Interviewer: The target is the sporulation-specific cell division protein SsgB from Actinomycetes: MSSVIDQAVQARLIAIAPRSQVIPASLRYDRADPFAVRLVFPPAASLDGAEVTWTFGRELLEEGLRRPAGAGDVQIWPYDADAVVVEFHAAGGMAVVQFETQELSTFLTRTYELVAQGDEARHLDVEADLAALLREA

The starting binder is a nanobody, numbered sequentially along its chain: QVQLVESGGGLVQAGGSLRLSCGASGTSRTPLIMGWYRQASGKQRELVASIFLTGGANYADSVKGRFTISRDNAKNTVYLQMNSLKPEDTAVYYCKADEITWSSEYDYWGQGTQVTVSS

Folding the sequences together gives this model.
């Protein structure tokens, strides 16, 4: 039984010059990290040729599908009915990526089928961490 | 009809300042990106600065620290504050607005405004 969702998506990388281009990406959710989602870009899409992963709250993604959300490194907002924009902020600049609204909505639905909204705490591995600490004492 | 109208160009002494404005009308939605490009005589058009709907800005290395881009989304207007102007900043400056959806990408250009920086 897989505890992980890995959904292939297409991302439109918004560029001033050259024109924007569509690249492959992955949306990932792990039941063992139930509050978070990951957006993964392949090595070919990164500046340094390495796989890039952005981790952010599942709640941030859900809110961002409906209204502007986030104030930190990841900001998400609906642009129109068919498109959602994700902004990634780093010390050296900003990247802007566009996704189809339905792909993000489908992904969220899949994550809620795995871990329902409000049930996230049941899936944390707190007992293993506590057992390890107690063994050391 | 989509129209981009630039203003604020002119002749200025080296070290001086100018503020360019560009208003976009007739777009079906607020442009995702607005920006300024320039083309000096005999050269290719180059990006000067761009700004996303939420305020994130990018600048060409040659203008960083001297130029500032801003936008007023309610007016669909973009501004370029140009300080410490140099003769090499002489060019026709073009406004660009981008409407980018998942399925389509439309860009619109103004007719340009001349900036001339005398030594």
């Amino acid at each position: 039984m897989s505890s992980v969702i890995d959904q292939a998506v297409q991302a439109r990388l918004i560029a001033i010059a050259p024109r924007s281009q569509v690249i492959p990406a992955s949306l990932r959710y792990d039941r063992a990290d139930p509050f978070a989602v990951r957006l993964v870009f392949p090595p070919a899409a990164s500046l340094d040729g390495a796989e890039v992963t952005w981790t952010f709250g599942r709640e941030l993604l859900e809110e961002g599908l409906r209204r502007p959300a986030g104030a930190g490194d990841v900001q998400i907002w609906p642009y129109d009915a068919d498109a959602v924009v994700v902004e990634f902020h780093a010390a050296g600049g900003m990247a802007v990526v566009q996704f189809e609204t339905q792909e993000l909505s489908t992904f969220l639905t899949r994550t809620y089928e795995l871990v329902a909204q409000g049930d996230e705490a049941r899936h944390l591995d707190v007992e293993a961490d506590l057992a390890a600490l107690l063994r050391e004492a | 009809q989509v129209q981009l109208v630039e203003s604020g160009g002119g002749l200025v002494q080296a070290g001086g300042s100018l503020r360019l404005s560009c208003g976009a009308s007739g777009t079906s939605r607020t442009p995702l990106i607005m920006g300024w490009y320039r083309q000096a005589s005999g050269k290719q058009r180059e990006l000067v600065a761009s700004i996303f709907l939420t305020g994130g800005a990018n600048y060409a290395d040659s203008v960083k620290g001297r130029f500032t881009i801003s936008r007023d989304n309610a007016k669909n207007t973009v501004y370029l504050q140009m300080n410490s102007l140099k003769p090499e900043d002489t060019a026709v400056y073009y406004c660009k607005a981008d409407e980018i959806t998942w399925s389509s990408e439309y860009d619109y250009w103004g007719q340009g405004t001349q900036v001339t920086v005398s030594s």

Where do they meet?

Designer: Mostly on the target's strands. The binder's CDR1 lies against target Y79, D80 and I14, and its CDR2 against W77, E87, M94 and V96. In CDR3, W102 spans target Q10 to R12 and Q98 to E100. All structures and binding effects here are model predictions, not experimental findings.

Interviewer: Binder L32 rests on target I14 and Y79, with a backbone hydrogen bond to Y79, while G56 grazes target M94. Does L32G with G56R weaken or strengthen the association?

Designer: The prediction is that it weakens it, with no reliable pose. Glycine may leave a hydrophobic gap, but arginine could also be responsible.

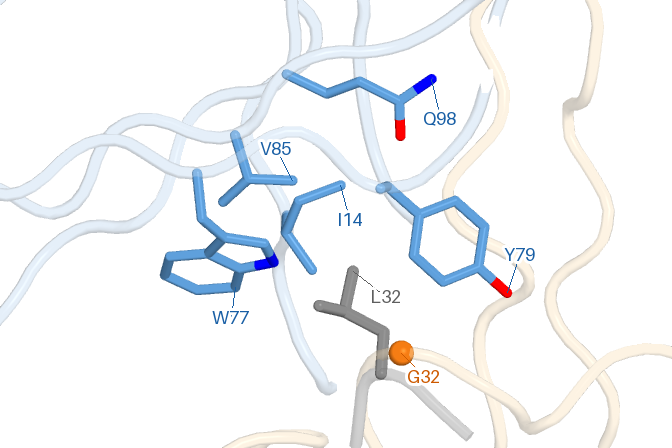
L32G near target I14 and Y79, with the old side chain gray, the new one orange and target residues blue. In every panel, a dashed line is a polar contact in that particular model; some don't hold up in repeat predictions, and the text doesn't count them.

Interviewer: Binder F52 sits against target M94 and V96. Should I expect F52L with G56Y to boost binding?

Designer: No, expect no real change. L52 keeps V96 and Y56 takes over M94, which may even out, while W102 loses target V22. We keep the parent sequence, our best so far.

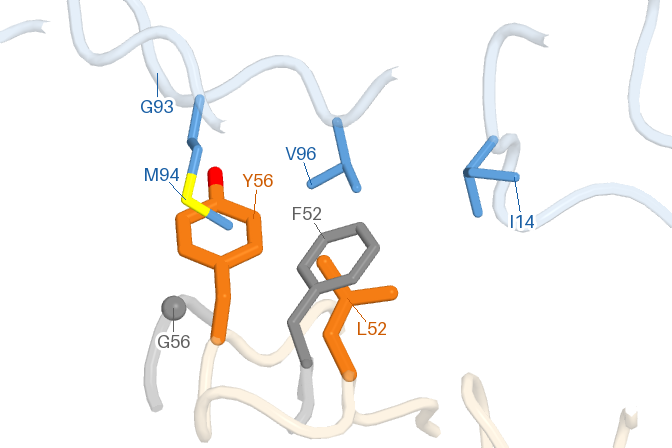
F52L and G56Y beside target M94 and V96.

Interviewer: Binder I33 touches target I14 and I16. I100 also touches I14, and its backbone bonds to target Q98. Claim: the I33M, I100F mutant and the parent sequence bind about equally. True or false?

Designer: False; it is predicted to bind worse. The model cannot place it confidently. Either replacement might fit poorly around I14.

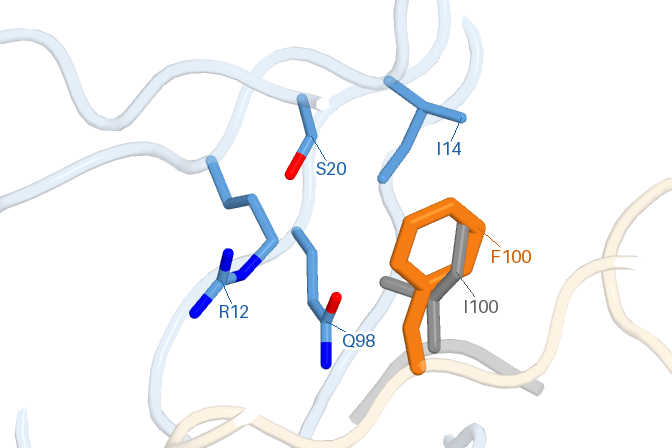
I100F near target I14 and Q98.

Interviewer: Binder R29 leans on target Y79 and forms a salt bridge with D80. Does R29Y with I100F weaken or strengthen binding?

Designer: It weakens predicted binding, again without a dependable pose. Tyrosine cannot form that salt bridge, but I100F is now common to two losses, so suspicion falls there too.

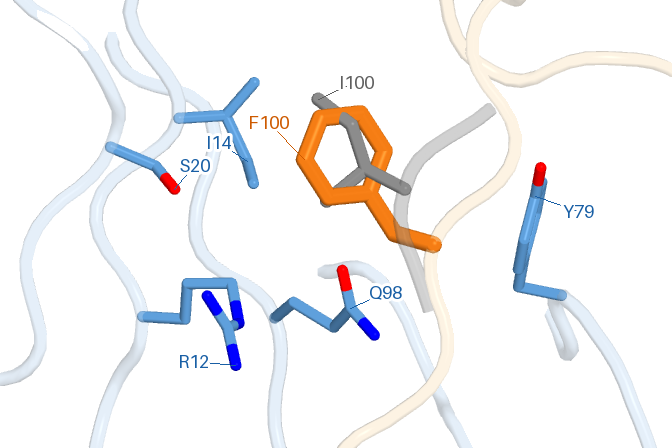
I100F among target R12, I14 and Q98.

Interviewer: Binder L32 and I33 both contact target I14. Should I expect a boost from L32E with I33V?

Designer: No, expect a decline, and the placement is uncertain. A charge against I14 and Y79 is plausibly costly, though valine's share is unresolved here.

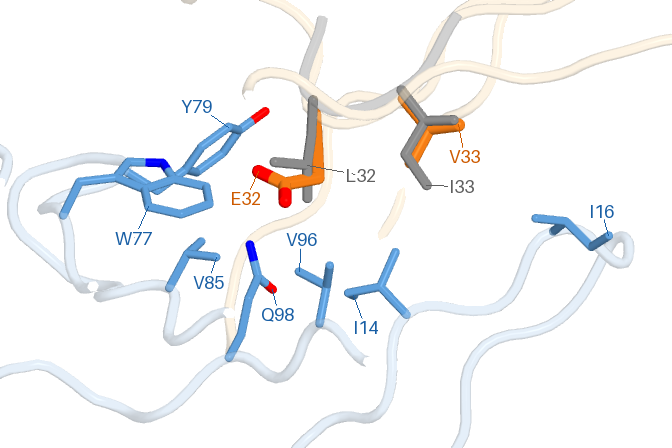
L32E and I33V near target I14, I16 and Y79.

Interviewer: Binder T30 has a backbone hydrogen bond to target Y79, and E99 only brushes that residue. True or false: the T30P, E99I mutant binds about as well as the parent sequence?

Designer: False; it is predicted to bind better and becomes the parent sequence. P30 keeps the bond and adds packing against Y79, while I99 remains peripheral and W102 loses V22. Proline may steady CDR1, but removing glutamate's charge could also matter.

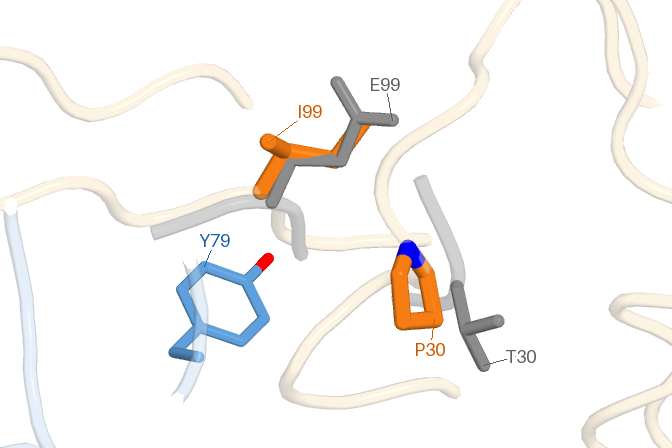
T30P and E99I around target Y79.

Interviewer: Binder I33 now rests on target I14, and G56 still skims M94. Does I33K with G56D weaken or strengthen the association?

Designer: It weakens it in the model, leaving no convincing pose. Both put charges beside hydrophobic side chains, which may be the trouble.

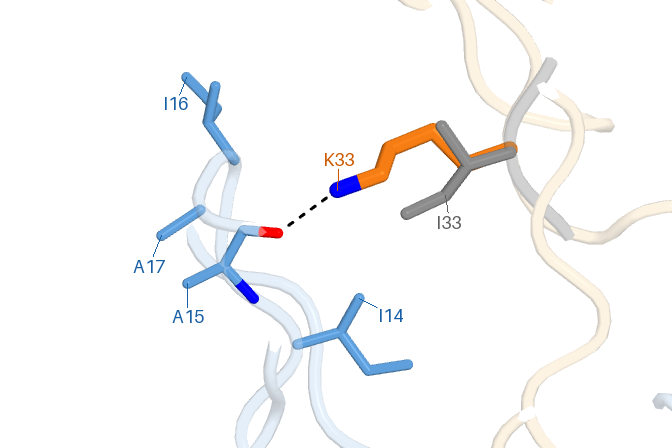
I33K near target I14 and I16.

Interviewer: Binder L53 contacts target W77 and Y79, and I100 contacts I14 and Q98. Should L53F with I100L boost binding?

Designer: No, expect a decline. F53 keeps only W77, and L100 keeps its Q98 bond but loses I14. W102 also drops its hydrogen bond to target E100, although L32 regains a backbone bond to Y79. Shape seems to matter as well as hydrophobicity.

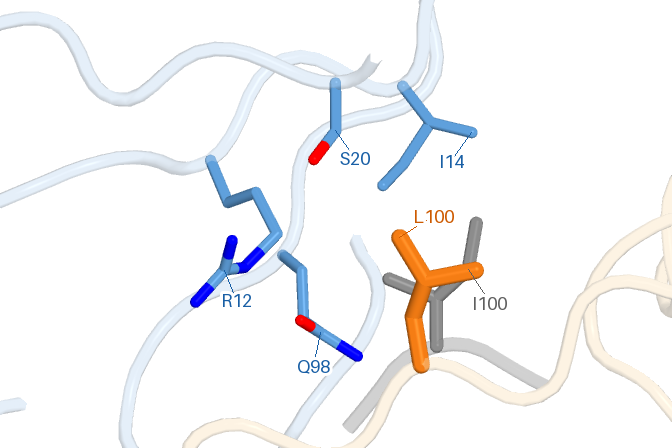
I100L beside target I14 and Q98.

Interviewer: Binder S50 grazes target I16, while E105 forms a salt bridge with target R12 and a hydrogen bond with S20. Claim: S50F with E105T leaves binding about equal.

Designer: False; it is predicted to bind far worse, with no trustworthy pose. Threonine gives up the charge pairing, and phenylalanine may crowd a spot that held a small serine.

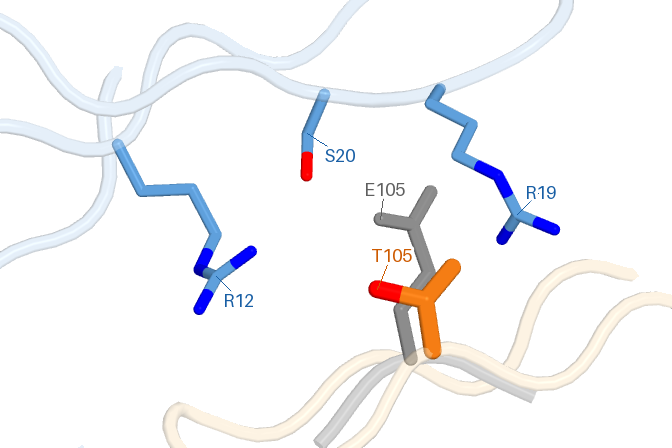
E105T near target R12 and S20.

Interviewer: Binder R29 touches target Y79 and pairs with D80, whereas A57 has no steady contact. Does R29L with A57T weaken or strengthen binding?

Designer: It strengthens predicted binding, and both mutations carry forward. L29 lies on Y79 without the salt bridge, and T57 makes no lasting contact. The bridge appears dispensable, but the contacts don't explain the gain.

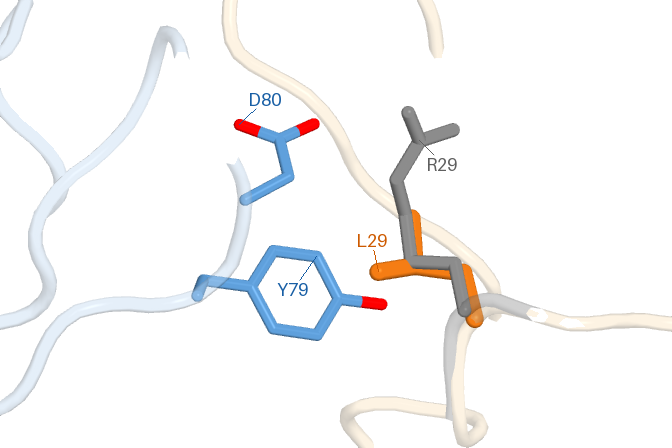
R29L beside target Y79 and D80.

Interviewer: Binder L29 now meets target Y79, and F52 covers M94 and V96. Should I expect a boost from L29Y with F52V?

Designer: No, expect a steep decline, with no clear docking position. Valine may be too short for that patch, though tyrosine at 29 has now appeared in two losing mutants.

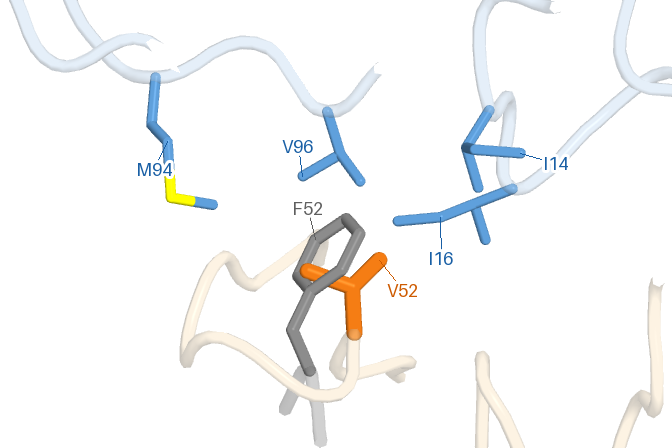
F52V near target M94 and V96.

Interviewer: Take L29D, at that same Y79 contact, with I100F, at target I14 and Q98. About equal to the parent sequence, true or false?

Designer: False; predicted binding is far worse and the pose is unresolved. Aspartate may repel target D80. I100F accompanies another loss, but is never tested alone.

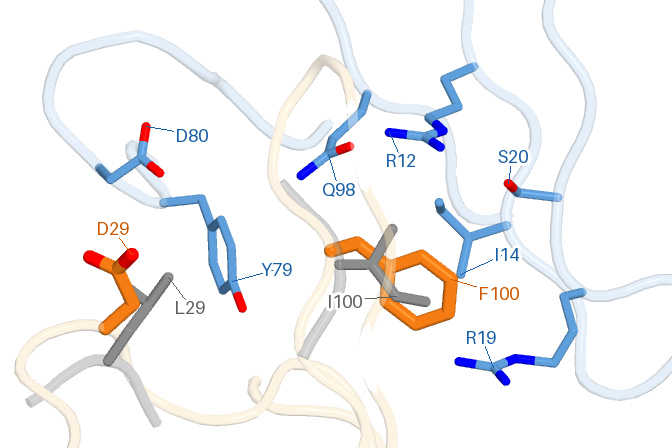
I100F and L29D, with target I14, Q98, Y79 and D80.

Interviewer: Does I33V alone, at the binder's contact with target I14, weaken or strengthen the association?

Designer: It does neither in the prediction, so I33 stays. Valine scarcely reaches I14, but binder F52 picks up that contact, perhaps compensating. This points to L32E in the earlier pair, although the parent sequence has changed since.

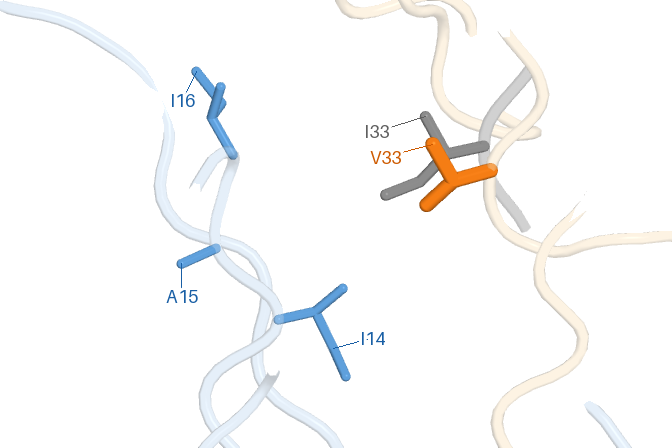
I33V beside target I14 and I16.

Interviewer: Binder F52 lies on target M94 and V96. T54 touches target W77 and hydrogen-bonds to E87. Should F52L with T54Q boost binding?

Designer: Yes, a boost is predicted, giving a new parent sequence. L52 keeps both contacts and adds E87. Q54 gives up the hydrogen bond but rests on target P68 and W77. Broader packing may explain it, though neither mutation is isolated.

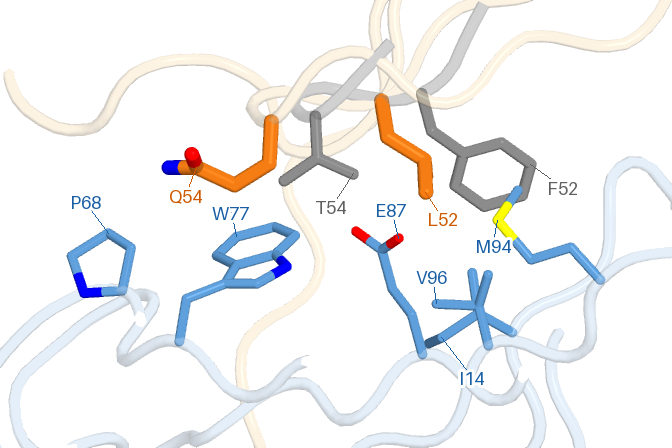
F52L and T54Q among target P68, W77, E87, M94 and V96.

Interviewer: Binder P31 and I99 each just brush target Y79. Claim: the P31I, I99E mutant binds about as well as the parent sequence.

Designer: False; it is predicted to bind worse. I31 stays marginal and E99 has no stable contact, while L29 loses its packing and L32 its backbone bond to Y79. These peripheral residues may help position CDR1.

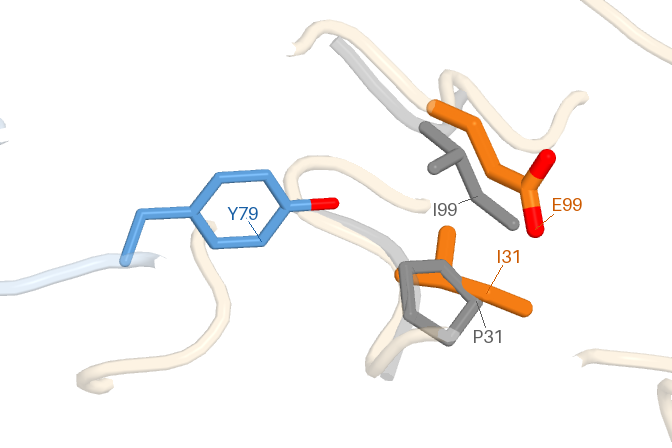
P31I and I99E around target Y79.

Interviewer: Binder G56 still makes only glancing contact with target M94. Does G56S weaken or strengthen binding?

Designer: It strengthens it in the model, and we keep it. S56 nestles against M94 and hydrogen-bonds to target E87. This mutation stands alone, so it earns the credit. Its small hydroxyl probably replaces the partner E87 lost with T54Q.

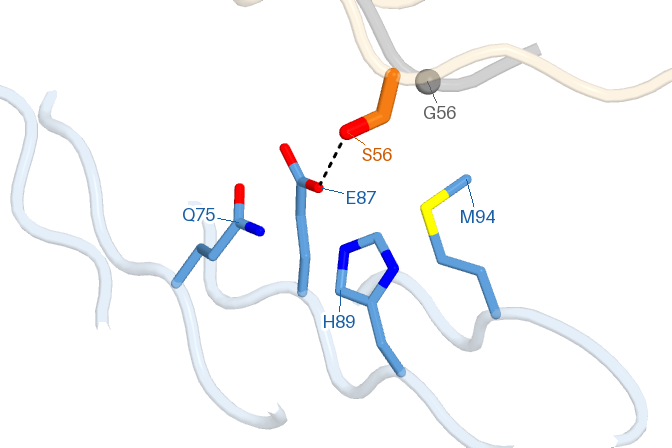
G56S near target E87 and M94.

Interviewer: Binder L32 holds target Y79 through packing and a backbone bond, and T57 skims M94. Should I expect a boost from L32P with T57P?

Designer: No, expect a large decline, without a credible pose. Proline has no amide hydrogen to donate and restricts the backbone, so either loop could be distorted.

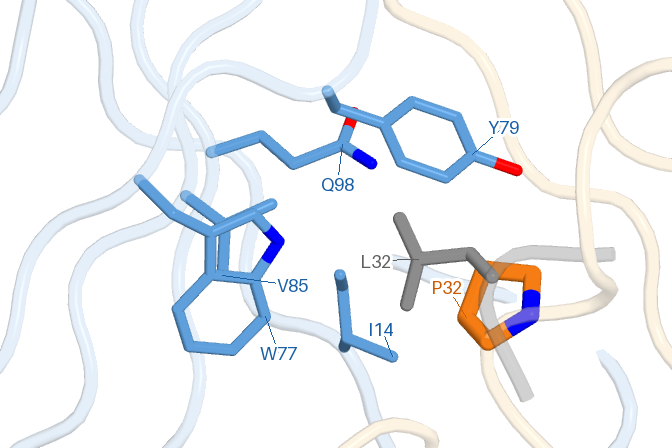
L32P near target W77 and Y79.

Interviewer: Which design is best overall?

Designer: The one carrying R29L, T30P, F52L, T54Q, G56S, A57T and E99I. Its interface is modelled confidently, and it is predicted to bind far better than the start: QVQLVESGGGLVQAGGSLRLSCGASGTSLPPLIMGWYRQASGKQRELVASILLQGSTNYADSVKGRFTISRDNAKNTVYLQMNSLKPEDTAVYYCKADIITWSSEYDYWGQGTQVTVSS

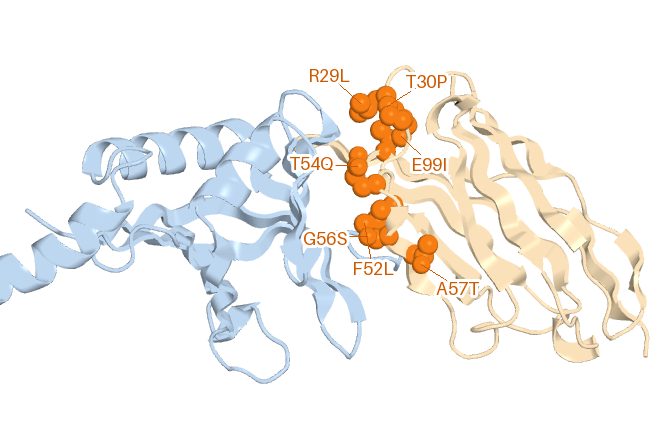
The final complex, with the target pale blue, the binder pale orange and changed side chains as orange spheres.

Interviewer: So what does this target want from a binder?

Designer: The predictions favor nonpolar side chains around target Y79, from binder L29, P30, L32 and L53, with backbone bonds from 30 and 32. In CDR2 they favor leucine at 52 over target M94 and V96, glutamine at 54 against P68 and W77, and serine at 56 for E87. In CDR3, I100 covers target I14, E105 pairs with R12 and S20, and W102, never varied, anchors the strands. Both I100 and W102 make backbone bonds to target Q98.

The predictions argue against replacing L32 or I100, putting charges at 33 or 56, shrinking 52 to valine, or placing tyrosine or aspartate at 29. Those warnings all come from paired mutations, so the blame on any one is tentative.